Side-chain replacements in a minibinder against a DUF985 protein

The target is a DUF985 domain-containing protein from Alphaproteobacteria.

Target sequence: MTATPTAEDIIALLRLEPHPEGGHYRQTWVAETAPGARPSGTCIYFLLKAGERSHWHRVDADEIWLWHAGAPLELSISANDTGPRLDHRLGPDLLGQERPQIIVPAQHWQAARSHGDWTLVSCTVSPGFRFEGFELAAPGVDIP

Starting binder sequence: GKSLEELTEELIKDLEENGYDDQALMDIMYAYVKEMFDKGFSPESVKKEFKKALKESGFSEEEKKLLLKINKNAIRILEIAKAGDKNFVPKFH

In silico complex, binder last:
Amino acid sequence: MTATPTAEDIIALLRLEPHPEGGHYRQTWVAETAPGARPSGTCIYFLLKAGERSHWHRVDADEIWLWHAGAPLELSISANDTGPRLDHRLGPDLLGQERPQIIVPAQHWQAARSHGDWTLVSCTVSPGFRFEGFELAAPGVDIP
Amino acid sequence: GKSLEELTEELIKDLEENGYDDQALMDIMYAYVKEMFDKGFSPESVKKEFKKALKESGFSEEEKKLLLKINKNAIRILEIAKAGDKNFVPKFH
């Protein structure tokens, strides 16, 4: 029997790219569209290791998180910057109140962390991701 | 060494002369802001000088909006890292 894959095994296999501050991702799909038009969707692989977190951010499109492998992930969602936030378990244990698919509505704040050594997900955004629609919360923000 | 104004003007010239895609713009902006912080310039001064130089640039209004967002995001990433939240991961698509 082979050992459980490490985060580095998955990163190599899927050719994920590092981010300077941590985490790994690769854009896997951009919907074809007319020049100058916003794509109908985009998709990435996204990997978080133990101790890494996706800081509170929001996008101007609906986003779907899809669990693939590793530990469950805590996905926190808030309609506004004052809360209350709702914490969801993204993972495979359907009988243990985990769901492998969770939707974050447009303009809702979201944050995430792995509950183990690593978590691999896909994140798809519809309409497609654009930097103009992305907002990262200020340092130290933690929506209650 | 060079002033913040001179360094910022060099950045704007590089951005104007090269048709970088959004990911390259973010990488370049991150590296620039990190260098400015390492030189001791405050986040506020870096932001203000970038806005000033961008206002005088040849970029379109849509391009200016994108570059200001990228500058703001780079500053926030580096501020979060300094505030002791060193393991955050900005999720870009």
């Amino acid at each position: 029997m082979t050992a459980t894959p490490t985060a580095e095994d998955i990163i190599a296999l899927l050719r994920l790219e590092p981010h300077p501050e941590g985490g790994h991702y690769r854009q896997t799909w951009v919907a074809e569209t007319a020049p100058g038009a916003r794509p109908s969707g985009t998709c990435i692989y996204f990997l978080l290791k133990a101790g890494e977190r996706s800081h509170w951010h929001r996008v101007d499109a609906d986003e779907i998180w899809l669990w693939h492998a590793g530990a469950p992930l805590e996905l926190s969602i808030s309609a506004n910057d004052t809360g209350p936030r709702l914490d969801h378990r993204l993972g495979p244990d359907l009988l243990g109140q985990e769901r492998p698919q969770i939707i974050v509505p447009a303009q809702h704040w979201q944050a995430a962390r792995s509950h183990g050594d690593w978590t691999l997900v896909s994140c798809t955004v519809s309409p497609g991701f654009r930097f103009e629609g992305f907002e990262l919360a200020a340092p130290g923000v933690d929506i209650p | 060494g060079k002033s913040l104004e001179e360094l910022t003007e060099e950045l704007i010239k590089d951005l104007e002369e090269n048709g970088y895609d959004d990911q390259a713009l973010m990488d370049i902006m991150y590296a620039y802001v990190k260098e400015m912080f390492d030189k001791g310039f405050s986040p506020e001064s870096v932001k203000k000088e970038f806005k000033k130089a961008l206002k005088e640039s040849g970029f379109s209004e849509e391009e200016k909006k994108l570059l200001l967002k990228i500058n703001k995001n780079a500053i926030r990433i580096l501020e979060i890292a300094k505030a002791g939240d060193k393991n955050f991961v900005p999720k870009f698509h």

All structures and outcomes here are computed predictions, and none has been tested by experiment.

The binder's Ile80, in helix 4, rests against target His55, Leu136 and Pro139. Its last residue, His93, touches target Ile44, Cys123, Val125 and Phe129 and hydrogen-bonds to Glu63. Is predicted binding lost with I80F+H93Q? No, it improves, and this design becomes the current lead. Phe80 keeps the contacts with target His55 and Pro139. Gln93 trades the Glu63 bond for hydrogen bonds to the target backbone at Cys43 and Cys123. An amide may suit these strands, but neither replacement can be credited alone.

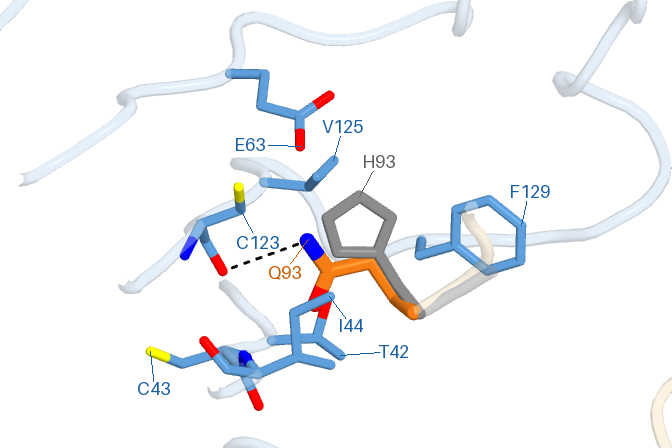
H93Q, with the old side chain gray, the new one orange, and target residues including Cys43, Glu63 and Cys123 blue. Dashes in these pictures mark polar contacts in a single prediction; the description keeps to bonds found in a majority of the models.

The binder's Leu78, in helix 4, only grazes target Glu21. Is L78Q a neutral change for predicted binding? No, it is detrimental. Gln78 is just as peripheral, while binder Gln23 loses contact with target Phe131. The local contacts do not explain the decline; leucine may help support the binder's own fold.

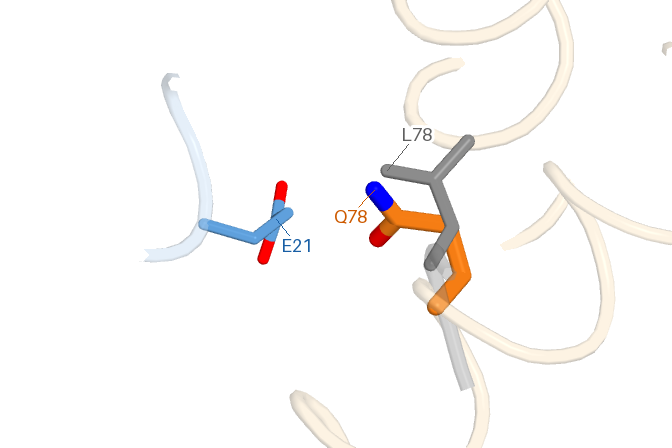
L78Q beside target Glu21.

In binder helix 4, Ile70 touches target Phe131, and Arg76 lies along target Leu136, Ala137 and Ala138, hydrogen-bonding to the Leu136 backbone. How does predicted affinity change with I70V+R76D? It falls. Val70 still meets Phe131, but Asp76 hardly reaches Leu136, and binder Lys72 loses its salt bridge to target Glu135. A short, acidic side chain probably fits poorly near that glutamate, although valine may share the blame.

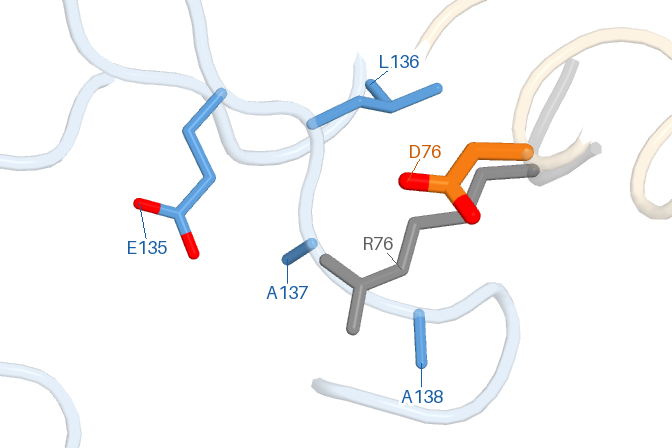
R76D with target Glu135, Leu136, Ala137 and Ala138.

The binder's Tyr30, in helix 2, hydrogen-bonds to target Glu21, and its Phe80 sits against target His55 and Pro139. Does Y30F+F80Y compromise modelled binding relative to the current lead? Yes, it does. Phe30 has no lasting target contact, whereas Tyr80 adds hydrogen bonds to target His55 and the Gly140 backbone. Losing the hydroxyl at position 30 may outweigh gaining one at 80, but the two effects are not separated.

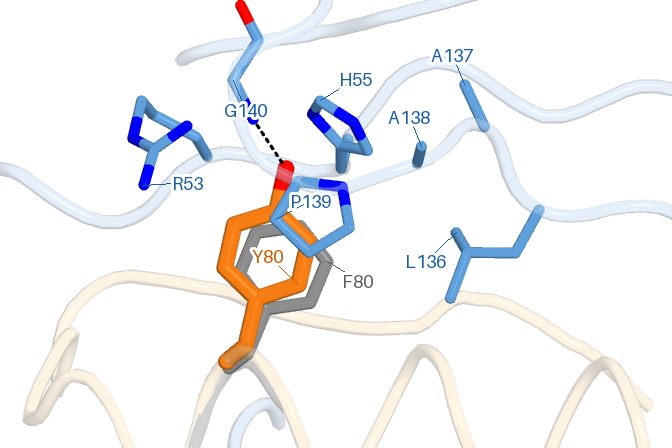
F80Y among target residues including His55, Pro139 and Gly140.

The binder's Ala81, in helix 4, makes only glancing contact with target Glu21. Does A81Y bring stronger predicted binding? No, it weakens. Tyr81 now lies against Glu21, and binder Glu79 reaches target Pro139, but binder Gln23 parts from target Phe131. The bulky ring may shift how the binder sits.

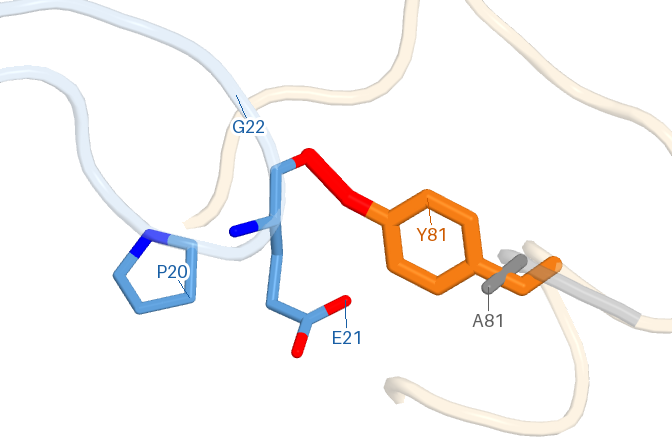
A81Y with target Pro20, Glu21 and Gly22.

Pro90, in the binder's tail loop, touches target His19 and Glu21. What is the expected outcome of P90R? Binding is likely impaired. Arg90 forms a salt bridge with Glu21, yet binder Phe92 leaves target His19 and binder Gln93 loses its bond to target Cys43. Proline's rigidity plausibly holds these neighbours in place.

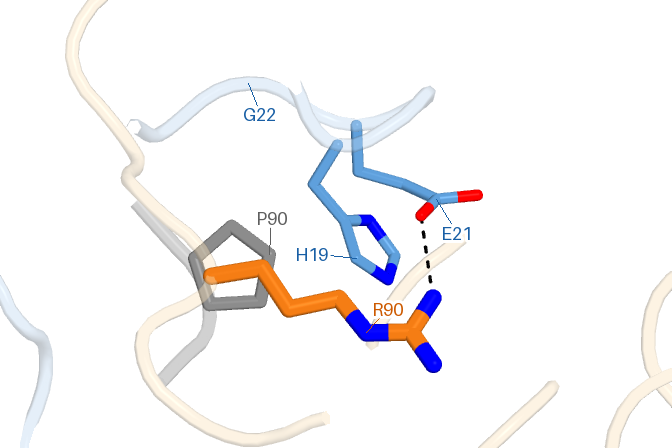
P90R with target His19, Glu21 and Gly22.

The binder's Arg76 both covers target Leu136 to Ala138 and bonds to the backbone there. Is predicted binding lost with R76M? Yes, it declines. Met76 covers the same residues but cannot donate the hydrogen bond, and binder Asn73 loses its bond to the backbone of target Phe134. This suggests that the stretch needs a polar partner as well as packing.

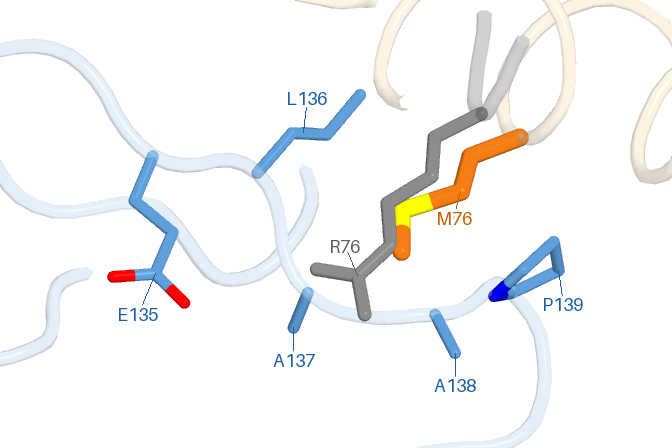
R76M alongside target Glu135 through Pro139.

Phe88, in the binder's tail, leans on target His55 and Leu136. Is F88N neutral as far as modelled binding goes? No, it is harmful. Asn88 hydrogen-bonds to His55 but no longer reaches Leu136, and the salt bridge from binder Asp85 to target Arg53 disappears. A small amide seems a poor substitute for the broad nonpolar ring.

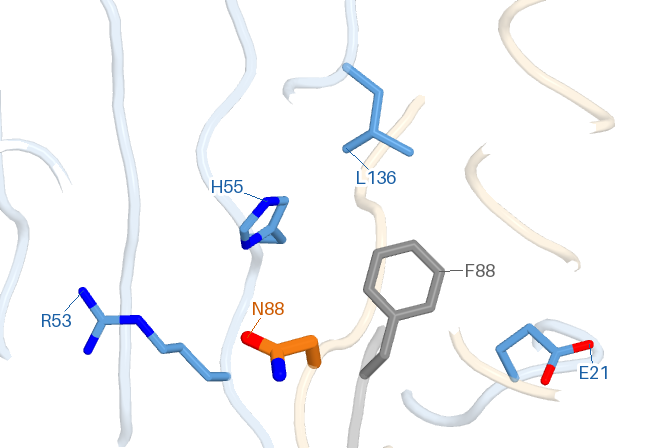
F88N with target Glu21, Arg53, His55 and Leu136.

The binder's Phe80 meets the rings of target His55 and Pro139. What happens to predicted affinity with F80D? It falls sharply. The variant cannot be placed reliably on the target, so its contacts are unknown. Aspartate probably removes useful packing and puts a charge where it is costly to bury.

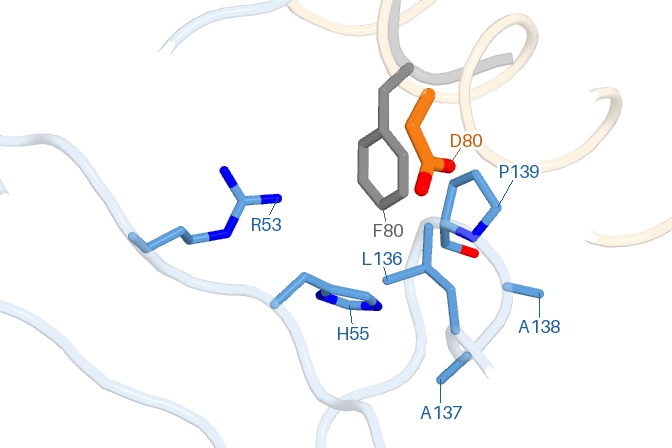
F80D laid onto the earlier design's pose, with target residues including His55 and Pro139.

The current lead still has Arg76 running along target Leu136 to Ala138. Does R76H compromise predicted binding? No, it is a large improvement, and His76 is carried forward. Histidine keeps both the packing and the bond to the Leu136 backbone, while binder Glu79 gains contact with target Pro139. A compact hydrogen-bond donor may be easier to hold in place than flexible arginine, though the contacts do not explain so large a gain.

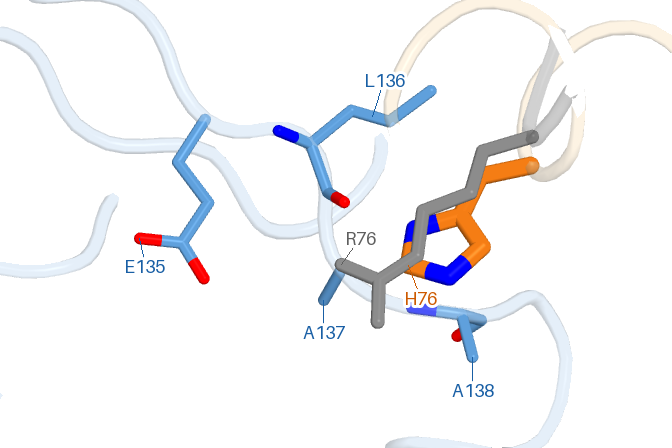
R76H with target Glu135, Leu136, Ala137 and Ala138.

The binder's His76 now bonds to target Leu136, with its Phe80 against target His55 and Pro139. Does H76R+F80M strengthen computed binding? No, it weakens greatly. Both new residues keep their predecessors' partners, but binder Ile77 loses target Leu136 and binder Pro90 loses target Glu21. Undoing the previous gain could account for the drop, so the effect of Met80 is unclear.

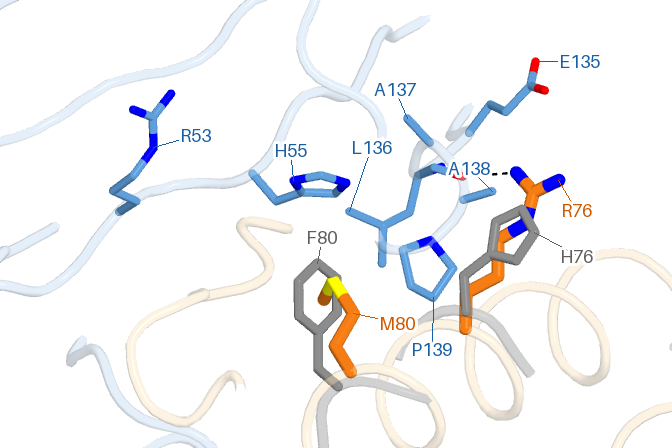
H76R+F80M with target residues including His55, Leu136 and Pro139.

The binder's Ile77, in helix 4, touches target Glu21 and Leu136. What binding outcome is expected of I77M? It is likely improved, and Met77 joins the current lead. Methionine stays against Glu21, which binder Phe88 now touches too. Its Leu136 contact is absent here but appears in a subsequent model. An unbranched, flexible chain may let the surrounding residues settle more closely.

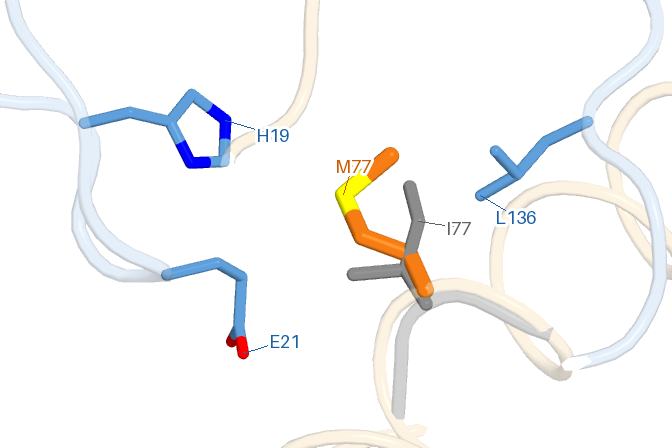
I77M with target His19, Glu21 and Leu136.

The binder's Gln23, in helix 2, rests on target Phe131. Is predicted binding lost with Q23H? No, it is about preserved, and the current lead keeps Gln23. His23 makes the same contact, which suggests that either polar side chain serves here.

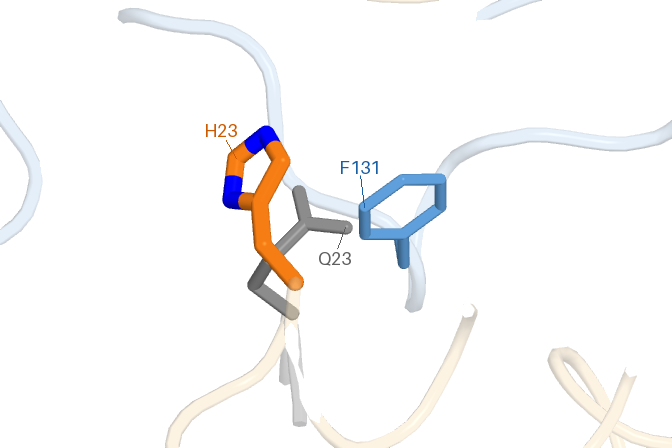
Q23H beside target Phe131.

In the current lead, Ile70 of helix 4 has no consistent contact with the target. Is I70F a neutral change for predicted binding? No, it is beneficial, and Phe70 is kept. The ring reaches target Phe131 and Glu132, while binder Asp22 gains contact with target Arg130 and a hydrogen bond to the Glu132 backbone. The larger aromatic side chain probably fills a gap beside this target loop.

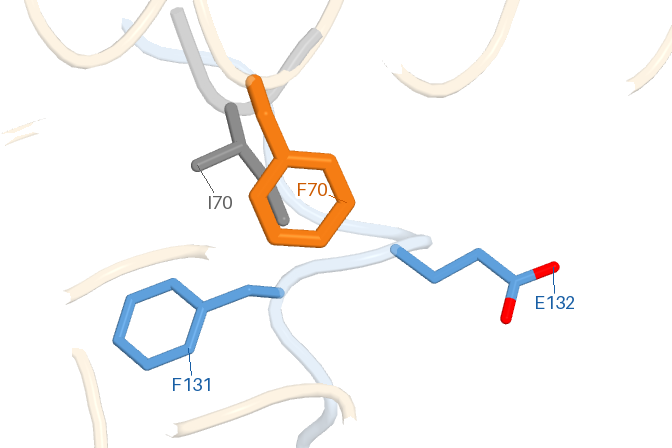
I70F with target Phe131 and Glu132.

The binder's Asp22, in helix 2, touches target Arg130 and bonds to the backbone of Phe131 and Glu132, despite the latter's like charge. Binder Phe70 lies against the same loop. How does predicted affinity respond to D22E+F70V? It drops steeply. Both new residues merely brush Phe131, and binder Lys69 loses its bond to the Glu132 backbone. Glutamate may be too long for the backbone bonds and valine too small for the gap, but their shares are unknown.

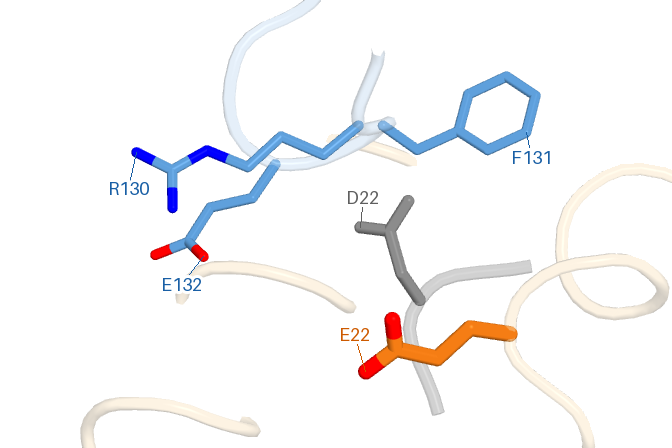
D22E with target Arg130, Phe131 and Glu132.

The binder's Glu79, in helix 4, touches target Pro139. Does E79I compromise modelled binding relative to the current lead? Yes, it does. Ile79 still meets Pro139, as binder His76 now does, while binder Met77 shifts from target Glu21 to Phe134. The contacts offer no clear cause; the position may be exposed enough to prefer a polar residue.

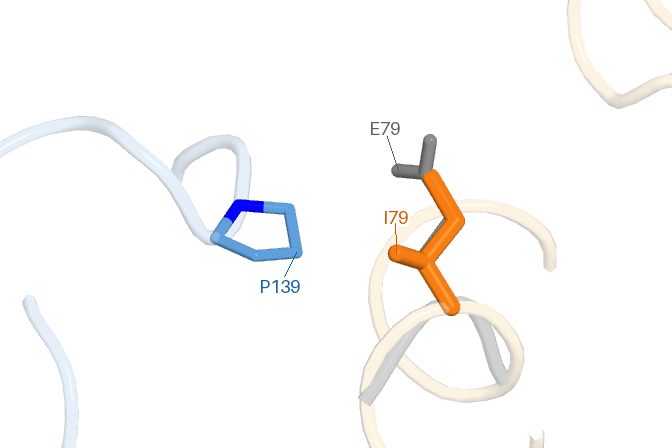
E79I beside target Pro139.

The best design overall carries I70F+R76H+I77M+I80F+H93Q. It is predicted to bind far better than the start, and its interface is modelled with confidence.

Final binder sequence: GKSLEELTEELIKDLEENGYDDQALMDIMYAYVKEMFDKGFSPESVKKEFKKALKESGFSEEEKKLLLKFNKNAIHMLEFAKAGDKNFVPKFQ

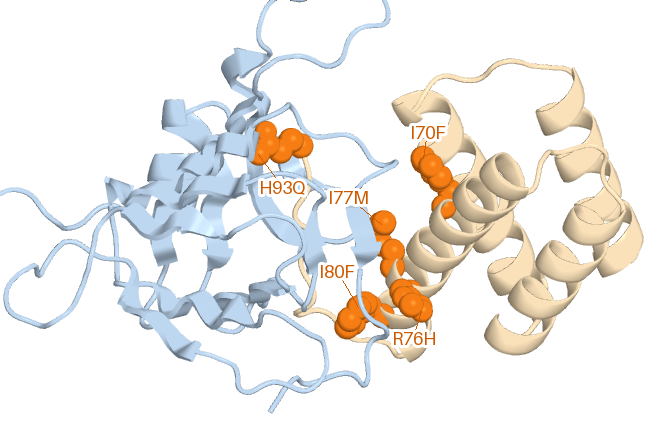
The whole final complex, with the target pale blue, the binder pale orange and the side chains that differ from the start as orange spheres.

The predictions favor a binder that follows target Arg130 to Pro139 with both packing and backbone hydrogen bonds. On the binder, that means an aromatic ring at 70, a compact donor such as histidine at 76, flexible methionine at 77 and a nonpolar residue such as phenylalanine at 80. Binder Asp22 and Tyr30 also supply hydrogen bonds, though the evidence for each comes from paired replacements.

In the binder's tail, the predictions favor a broad ring at 88 and rigid proline at 90, with an amide at 93 plausibly helping against the target's strands. Binder Val89 and Phe92 add nonpolar packing, and Lys91 forms a salt bridge with target Glu63, but no trial varies them. The predictions disfavor aspartate at binder position 80, loss of the hydrogen-bond donor at 76, glutamine at 78, isoleucine at 79 and a bulky ring at 81. They also argue against gaining a hydrogen bond or salt bridge at the expense of existing packing.